# Varying an antibody Fv against a Paraburkholderia plasmid stabilization protein

The target is a plasmid stabilization protein from Paraburkholderia: MTHRVVILESAEDDIREIRRYVVSQFGQNTWSQTWSTLKQTIRRLADFPDSGGRVDELRELNMIQFRQVISGANRVVYQVADDMVYVHVVCDSRMDLTALLHRRLLRSI

The starting binder is an antibody Fv: VH: QVQLVQSGAEVKKPGASVKVSCKAFGYTYLLYIIHWVRQAPGQGLEWVGWILFYKGETRYAQKFQGRVTMTRDTSISTAYMELSRLRSDDTAVYYCARHENPLGILKYSWGQGTMVTVSS VL: DIQMTQSPSSVSASVGDRVTIACQASQYVSNKLNWYQQRPGKAPQLLIYAASKLLSGVPSRFSGSGSGTDFTLTINSLQPEDFATYYCQQIYSYPLTFGGGTKLEIK

The predicted pose of the binder on its target:
Amino acid sequence: MTHRVVILESAEDDIREIRRYVVSQFGQNTWSQTWSTLKQTIRRLADFPDSGGRVDELRELNMIQFRQVISGANRVVYQVADDMVYVHVVCDSRMDLTALLHRRLLRSI
Amino acid sequence: QVQLVQSGAEVKKPGASVKVSCKAFGYTYLLYIIHWVRQAPGQGLEWVGWILFYKGETRYAQKFQGRVTMTRDTSISTAYMELSRLRSDDTAVYYCARHENPLGILKYSWGQGTMVTVSS
Amino acid sequence: DIQMTQSPSSVSASVGDRVTIACQASQYVSNKLNWYQQRPGKAPQLLIYAASKLLSGVPSRFSGSGSGTDFTLTINSLQPEDFATYYCQQIYSYPLTFGGGTKLEIK
């Protein structure tokens, strides 16, 4: 059973921010590789939606429906609902996810 | 799905303090903001401030800075607003409003309001 | 502080009419503008956020438009339950100021 993967606007913004950082610090070739790896990781969720692990930071916030997969130095945080996979966050795997979500909440006021 | 129930009406004398509570019922994520908004009788709405429920971080309108304190108790899903050194022009209905949009779906709900009357 | 000026301060209209309410900010606020409905004796309810986006469950007869400093709320085909006071609020800069309100009375 193949799921449809949707990259939400919030995650698209994340990817653009990673691109700006990676190009600035390491150059275009490194970004091309990073993007290729991210695309492959996200694409695989269509066939393996349950392959991600738990997200401890979100479980502490009662957000228990979310999973994550690692893509190089980054992680992809997503939710499976019906036949859909919603990609919500793409960030450095060591980033404070709670702080990121806090900033998003304040920005959306 | 989330209902906010506020504490009952208060009558206070000038110079006193009041503490209004706002309890959330229903399933809740912890990452949300509680706004406090007041409305004097016959008047419009005025933003007092907000509290980030998860971390307790606050922001107050400058006119209330030094007189308002917003707190919360995560164990009972309750936010509080305390306003000190009350004066007659603090007479208003005080509303709490819950703002939740951590993952792109905006949810916004209001408490029923708490009438605070300040009279000598 | 950013002043929010609503016009008109009140309006009378009949069921089925189209009503437009204006809101003007004293400074640029991008699309960071909310519209609220407050029925008599009730708490306000959010109708529209980001100037033009309807909150889930809000009837499609409500719409919002504008950006920068000039915004409008439009109600197409006014219904009896729409008599209320409407407030705009900018959320661009602290403090998060409201307009003075527009009272909509049904003839």

Binder residues carry their chain name, VH or VL, and residues without one belong to the target. Numbering runs sequentially along each chain and follows no antibody scheme. All structures and mutation effects here come from computational prediction, with nothing measured in the lab.

The site combines the target's last helix, which presents L101, H102, L105 and L106, with a neighboring stretch from L61 to F66. In the starting model, VH CDR1 spans both regions, VH CDR2 lies along the helix, and VH CDR3 reaches F66 and the strand residue H88. The target ends at I109, which sits among side chains from both VH and VL.

Each round makes one mutation in the best design so far and is judged against that design.

## Round 1: VL L96F

With L96F in VL CDR3, predicted binding is unchanged. The leucine only grazes the target's I109, while the larger phenylalanine rests against it, and VH H99 gains a hydrogen bond to the backbone of S108. The fuller contact brings no clear advantage, so the leucine stays.

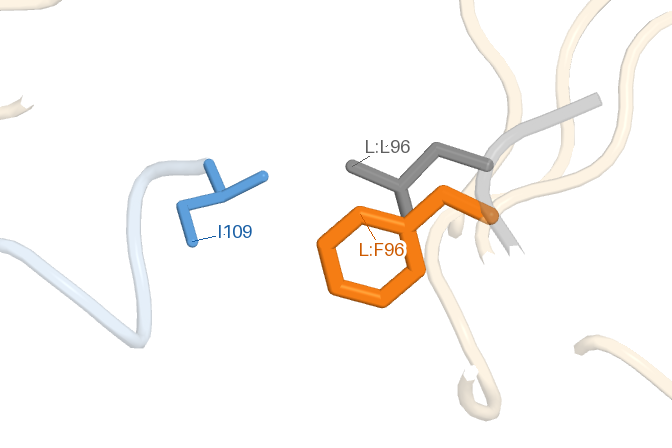
VL L96F beside target I109, with the old side chain in gray, the new one in orange and the target in blue. Each close-up shows one of several predicted models, with close polar atoms joined by dashes; the text counts only contacts that most of the models share.

## Round 2: VH Y32D

Y32D in VH CDR1 makes little difference to predicted binding. Tyrosine and aspartate alike only brush L105, which may be why such different side chains are tolerated. Elsewhere, the VH L103 backbone gains a hydrogen bond to H88 and VL K53 forms a salt bridge with E9, but the mutation is not kept.

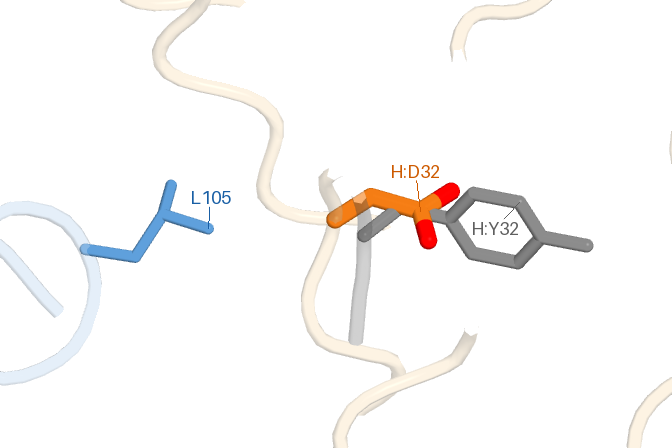
VH Y32D next to target L105.

## Round 3: VH H99V

The calculation is indifferent to H99V in VH CDR3. Valine sits against I109 as the histidine does, and VH H35 joins in, while VH L31 loses touch with M63. Packing against the terminal isoleucine does not seem to require a ring here. The starting design remains the best so far.

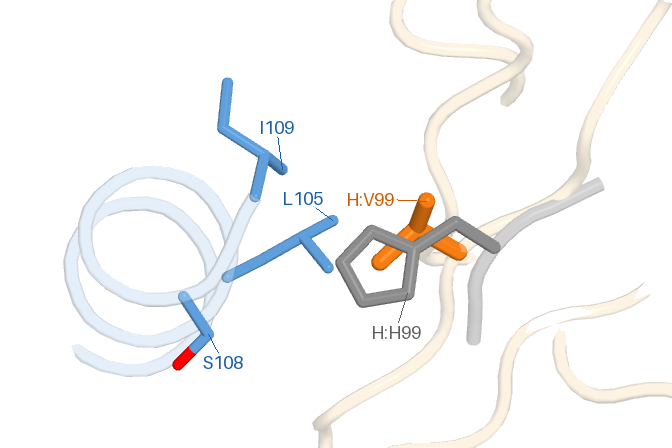
VH H99V with target L105, S108 and I109.

## Round 4: VH Y29R

Predicted binding holds steady with Y29R in VH CDR1. Tyrosine lies against N62 and M63 and hydrogen-bonds to Q65, whereas arginine keeps only the M63 contact. Meanwhile VH L103 picks up M63 and L101, and its backbone bonds to H88. These gains may offset the losses, and the tyrosine is retained.

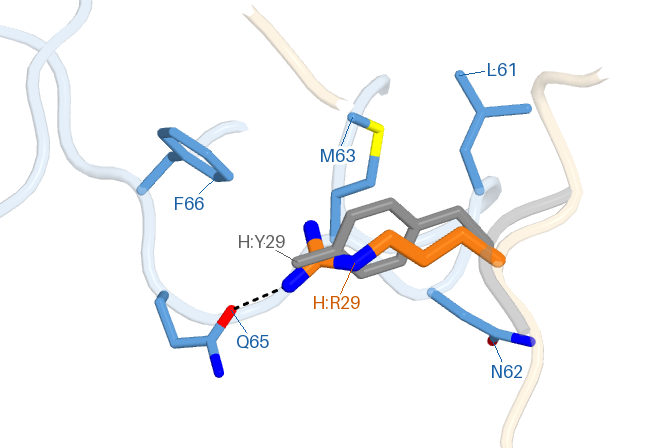
VH Y29R with target L61, N62, M63, Q65 and F66.

## Round 5: VH Y54V

Y54V in VH CDR2 is neither favored nor disfavored by the calculation. The tyrosine reaches L61 and T98, while the shorter valine meets H102, and VH L31 slips away from M63. The position appears able to use different parts of the helical surface. The mutation is set aside.

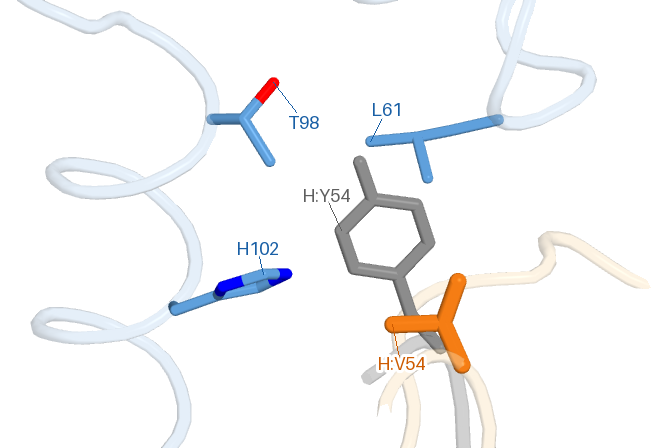
VH Y54V near target L61, T98 and H102.

## Round 6: VH L30V

L30V in VH CDR1 is predicted to impair binding. The leucine engages L61 through both side-chain packing and a hydrogen bond between the backbones. With valine, the model cannot place the binder reliably, so the new contacts are unknown. A shorter side chain that branches close to the backbone may fail to reach L61 or may disturb that bond. Leucine stays.

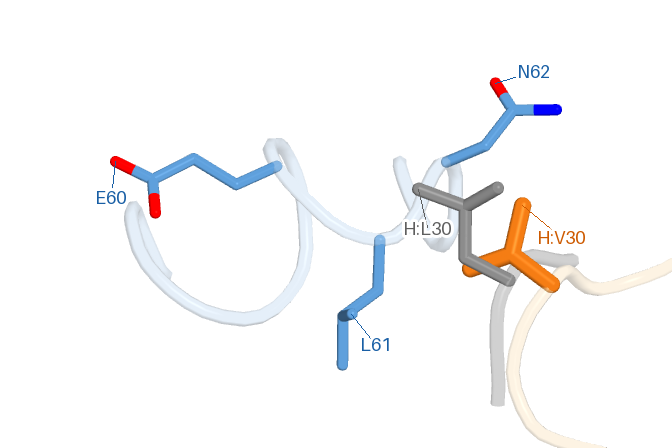
VH L30V with target E60, L61 and N62.

## Round 7: VH L103K

L103K in VH CDR3 is predicted to diminish binding sharply. Leucine nestles against the rings of F66 and H88, while the lysine variant yields no trustworthy bound arrangement. A plausible reason is that a charged amine is costly to pull out of water and press against a largely nonpolar patch. The mutation is dropped.

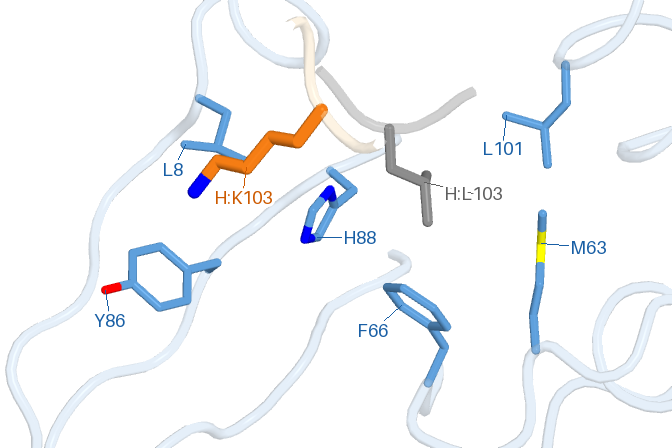
VH L103K, laid onto the earlier design's pose, with target L8, M63, F66, Y86, H88 and L101.

## Round 8: VH L52N

L52N in VH CDR2 leaves predicted binding about where it is. Asparagine replaces the leucine's packing against H102 with a hydrogen bond to the same residue. Other contacts shuffle: VH Y29 gains L61 but loses its bond to Q65, VH L30 and VH L103 add packing, and VH L31 and VH I33 give some up. The trades appear to cancel, and the leucine is kept.

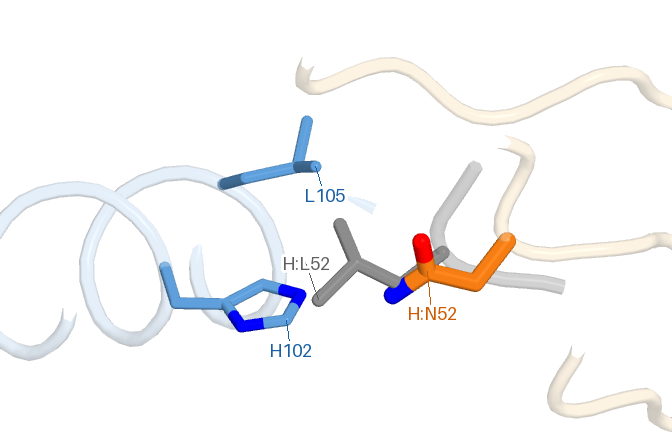
VH L52N beside target H102 and L105.

## Round 9: VH E57S

E57S in VH CDR2 is predicted to boost binding substantially. The glutamate only skims H102 and L106, and serine makes no consistent target contact at all. The gains are among its neighbors, as VH L52 now meets L106 and VH Y54 meets H102.

One reading is that the glutamate holds a charge near the nonpolar L106 without a good partner, and a small neutral residue lets the loop settle against the helix. This variant becomes the best design so far.

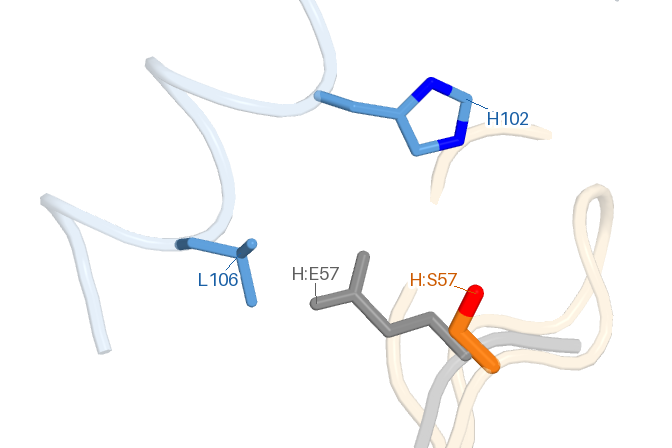
VH E57S with target H102 and L106.

## Round 10: VL I91L

Predicted binding is improved by I91L in VL CDR3. Both isomers touch I109, but with leucine, VL K32 gains a hydrogen bond to the I109 backbone. Farther off, VH Y54 adds contact with T98 and VH L103 loses F66. Moving the side chain's branch point outward may let the target's terminus sit more comfortably beside VL K32. The mutation is carried forward along with VH E57S.

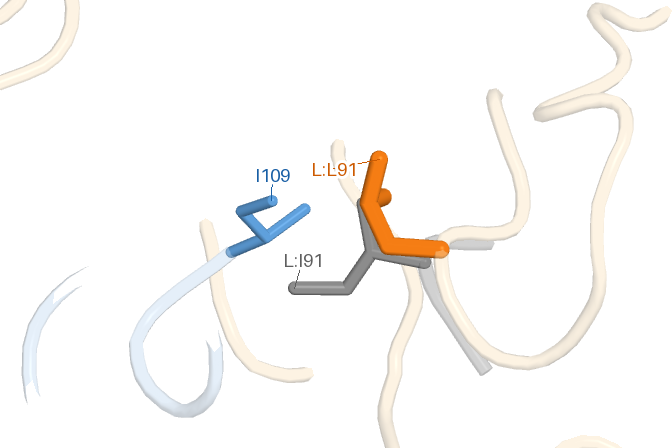
VL I91L against target I109.

## Round 11: VH L103F

L103F in VH CDR3 has no clear effect on predicted binding. In the best design so far the leucine leans on H88 alone, while phenylalanine covers M63, F66, H88 and L101. The patch evidently accepts a larger nonpolar group, though the contacts do not explain why the wider coverage earns nothing. Leucine remains.

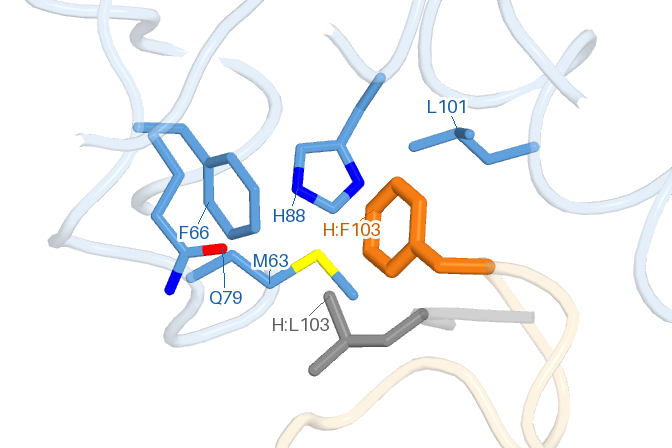
VH L103F among target M63, F66, Q79, H88 and L101.

## Round 12: VH L31E

L31E in VH CDR1 is strongly disfavored by the calculation. Leucine sits among M63, L101, H102 and L105, where the two parts of the site meet. Glutamate hydrogen-bonds to the side chain and backbone of H102 but loses L101, and VH Y54 loses its hydrogen bond to E60. The new bonds probably cannot repay the cost of burying a carboxylate in such greasy surroundings. The mutation is rejected.

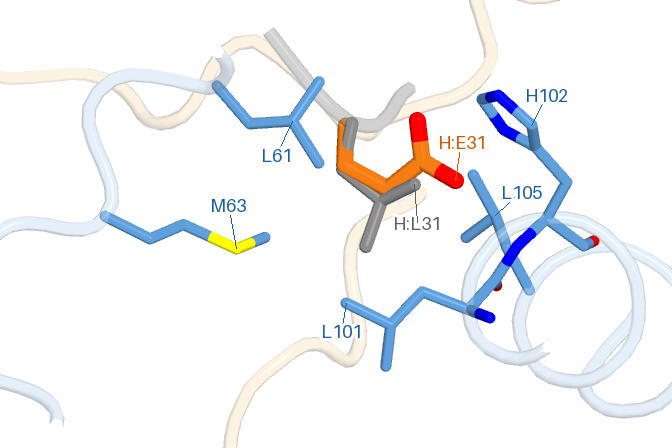
VH L31E with target L61, M63, L101, H102 and L105.

## Round 13: VH L31Y

With L31Y at the same VH position, predicted binding is greatly reduced. Tyrosine keeps the leucine's contacts on the last helix, trades M63 for L61 and hydrogen-bonds to H102. VH N101 gains contacts with R104, L105 and S108, but VH L52 comes away from H102 and L106, and the bond from VH Y54 to E60 disappears. The bulky ring may shift the binder at the expense of VH CDR2. Leucine is retained.

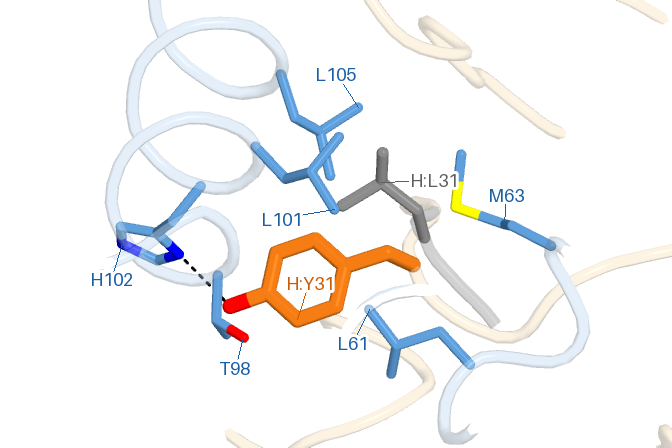
VH L31Y with target L61, M63, T98, L101, H102 and L105.

## Round 14: VH Y29P

Predicted binding is essentially unchanged by Y29P in VH CDR1. Proline keeps the tyrosine's contact with M63 and gives up N62, while VH P102 gains M63 and VH L103 regains F66. Together with the earlier arginine result, this suggests that the aromatic ring is dispensable here. The best design so far stays as it is.

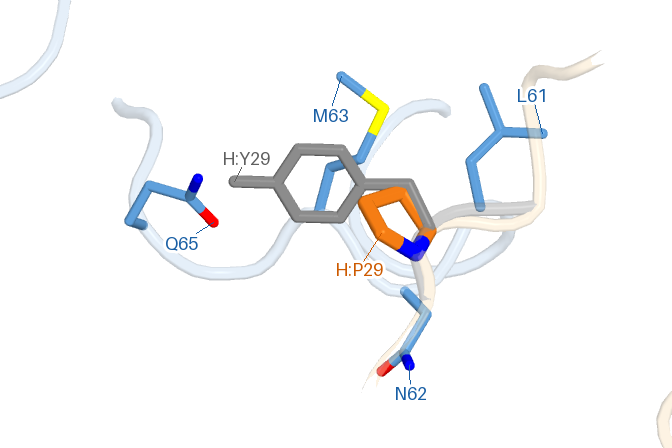
VH Y29P near target L61, N62, M63 and Q65.

## Round 15: VL L91W

L91W in VL CDR3 is predicted to diminish binding. Tryptophan extends beyond I109 to R107 and S108, and VL N34 gains a hydrogen bond to the I109 backbone. However, VL K32 loses its bonds to the backbones of R107 and I109, and VH N101 parts from S108. The large ring seems to crowd out useful interactions around the terminus, so it is not adopted.

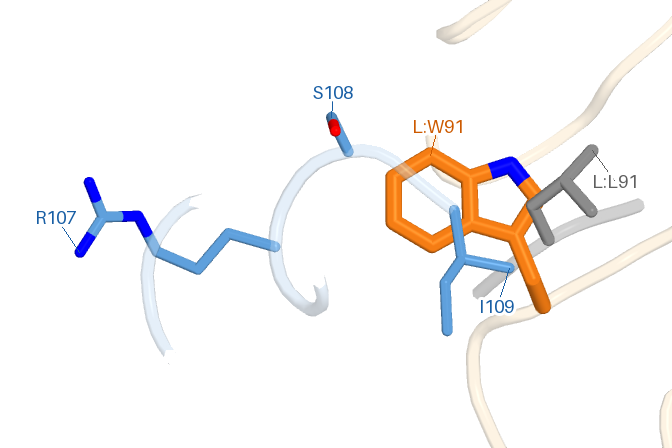
VL L91W with target R107, S108 and I109.

## Round 16: VL L91R

The calculation disfavors VL L91R. Arginine still lies against I109, as leucine does, but VL K32 again loses its hydrogen bonds to the R107 and I109 backbones. That loss is shared with tryptophan, which points to a problem with oversized side chains, perhaps compounded here by a positive charge near the lysine. Leucine stays.

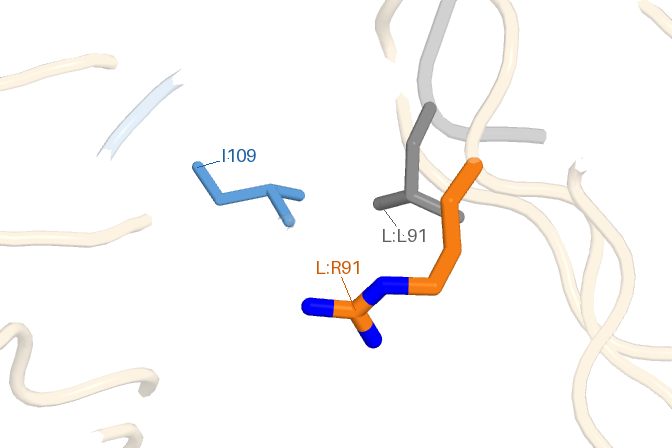
VL L91R beside target I109.

## Round 17: VH E100V

E100V in VH CDR3 is predicted to leave binding much the same. Glutamate and valine both make only glancing contact with L105, and no other contacts change. Set beside VH E57S, this suggests that the value of removing a peripheral charge depends on its surroundings. The mutation is not carried forward.

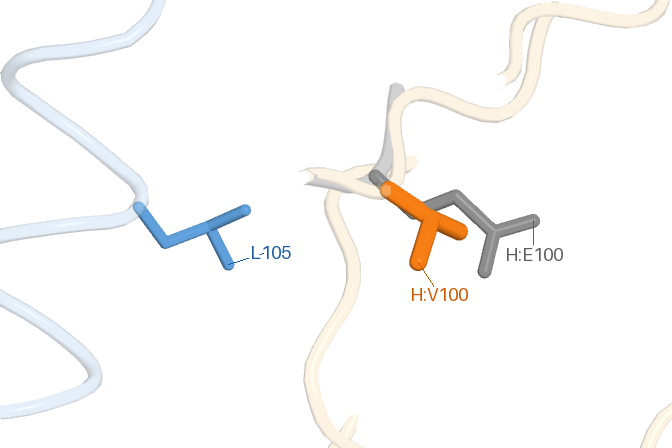
VH E100V near target L105.

## Round 18: VH Y27T

Y27T in VH CDR1 comes out neutral for predicted binding. Tyrosine hydrogen-bonds to the backbone of N62, while the shorter threonine has no lasting contact with the target. That bond apparently contributes little, perhaps because water can replace it. The tyrosine is kept.

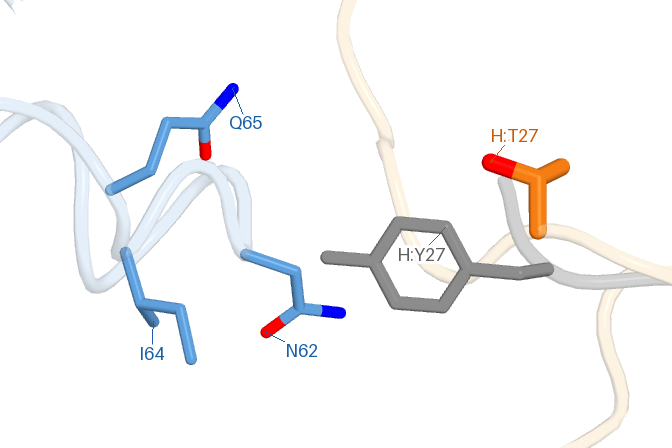
VH Y27T with target N62, I64 and Q65.

## The resulting design: VH E57S and VL I91L

The best design overall carries VH E57S and VL I91L. Its predicted binding is much better than that of the starting Fv, although confidence in the modelled interface is only moderate.

Its sequence is: VH: QVQLVQSGAEVKKPGASVKVSCKAFGYTYLLYIIHWVRQAPGQGLEWVGWILFYKGSTRYAQKFQGRVTMTRDTSISTAYMELSRLRSDDTAVYYCARHENPLGILKYSWGQGTMVTVSS VL: DIQMTQSPSSVSASVGDRVTIACQASQYVSNKLNWYQQRPGKAPQLLIYAASKLLSGVPSRFSGSGSGTDFTLTINSLQPEDFATYYCQQLYSYPLTFGGGTKLEIK

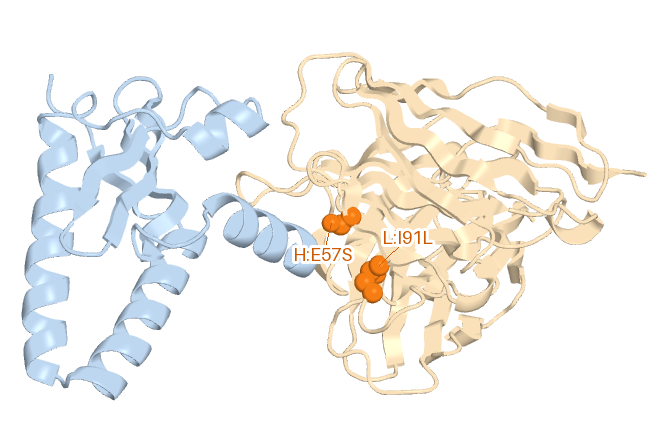
The whole final complex, with the target in pale blue, the binder in pale orange and the side chains of VH S57 and VL L91 as orange spheres.

## What this target wants from a binder

The predictions favor a nonpolar core of well-fitted side chains. Leucine suits VH 30, where it packs against L61 and pairs with its backbone, and valine falls short. Leucine also suits VH 31, among M63, L101, H102 and L105, where glutamate and tyrosine are heavily disfavored despite their added hydrogen bonds. VH 103, near F66 and H88, accepts leucine or phenylalanine but not lysine.

At the target's terminus, the calculation prefers leucine at VL 91 over isoleucine, tryptophan or arginine, apparently because it touches I109 while letting VL K32 bond to the backbones of both R107 and I109. Beside H102 and L106, it strongly prefers a small, neutral serine to glutamate at VH 57. VH I33 and VH W50 also cover the end of the helix and I109 in the model, though no mutation tests them.

The substitutions tried at VH 27, 29, 32, 52, 54, 99 and 100 and at VL 96 make little predicted difference. The predictions argue against placing charge in the nonpolar patches, adding bulk at VH 31 or VL 91, and accepting a new contact without checking what the neighboring residues lose.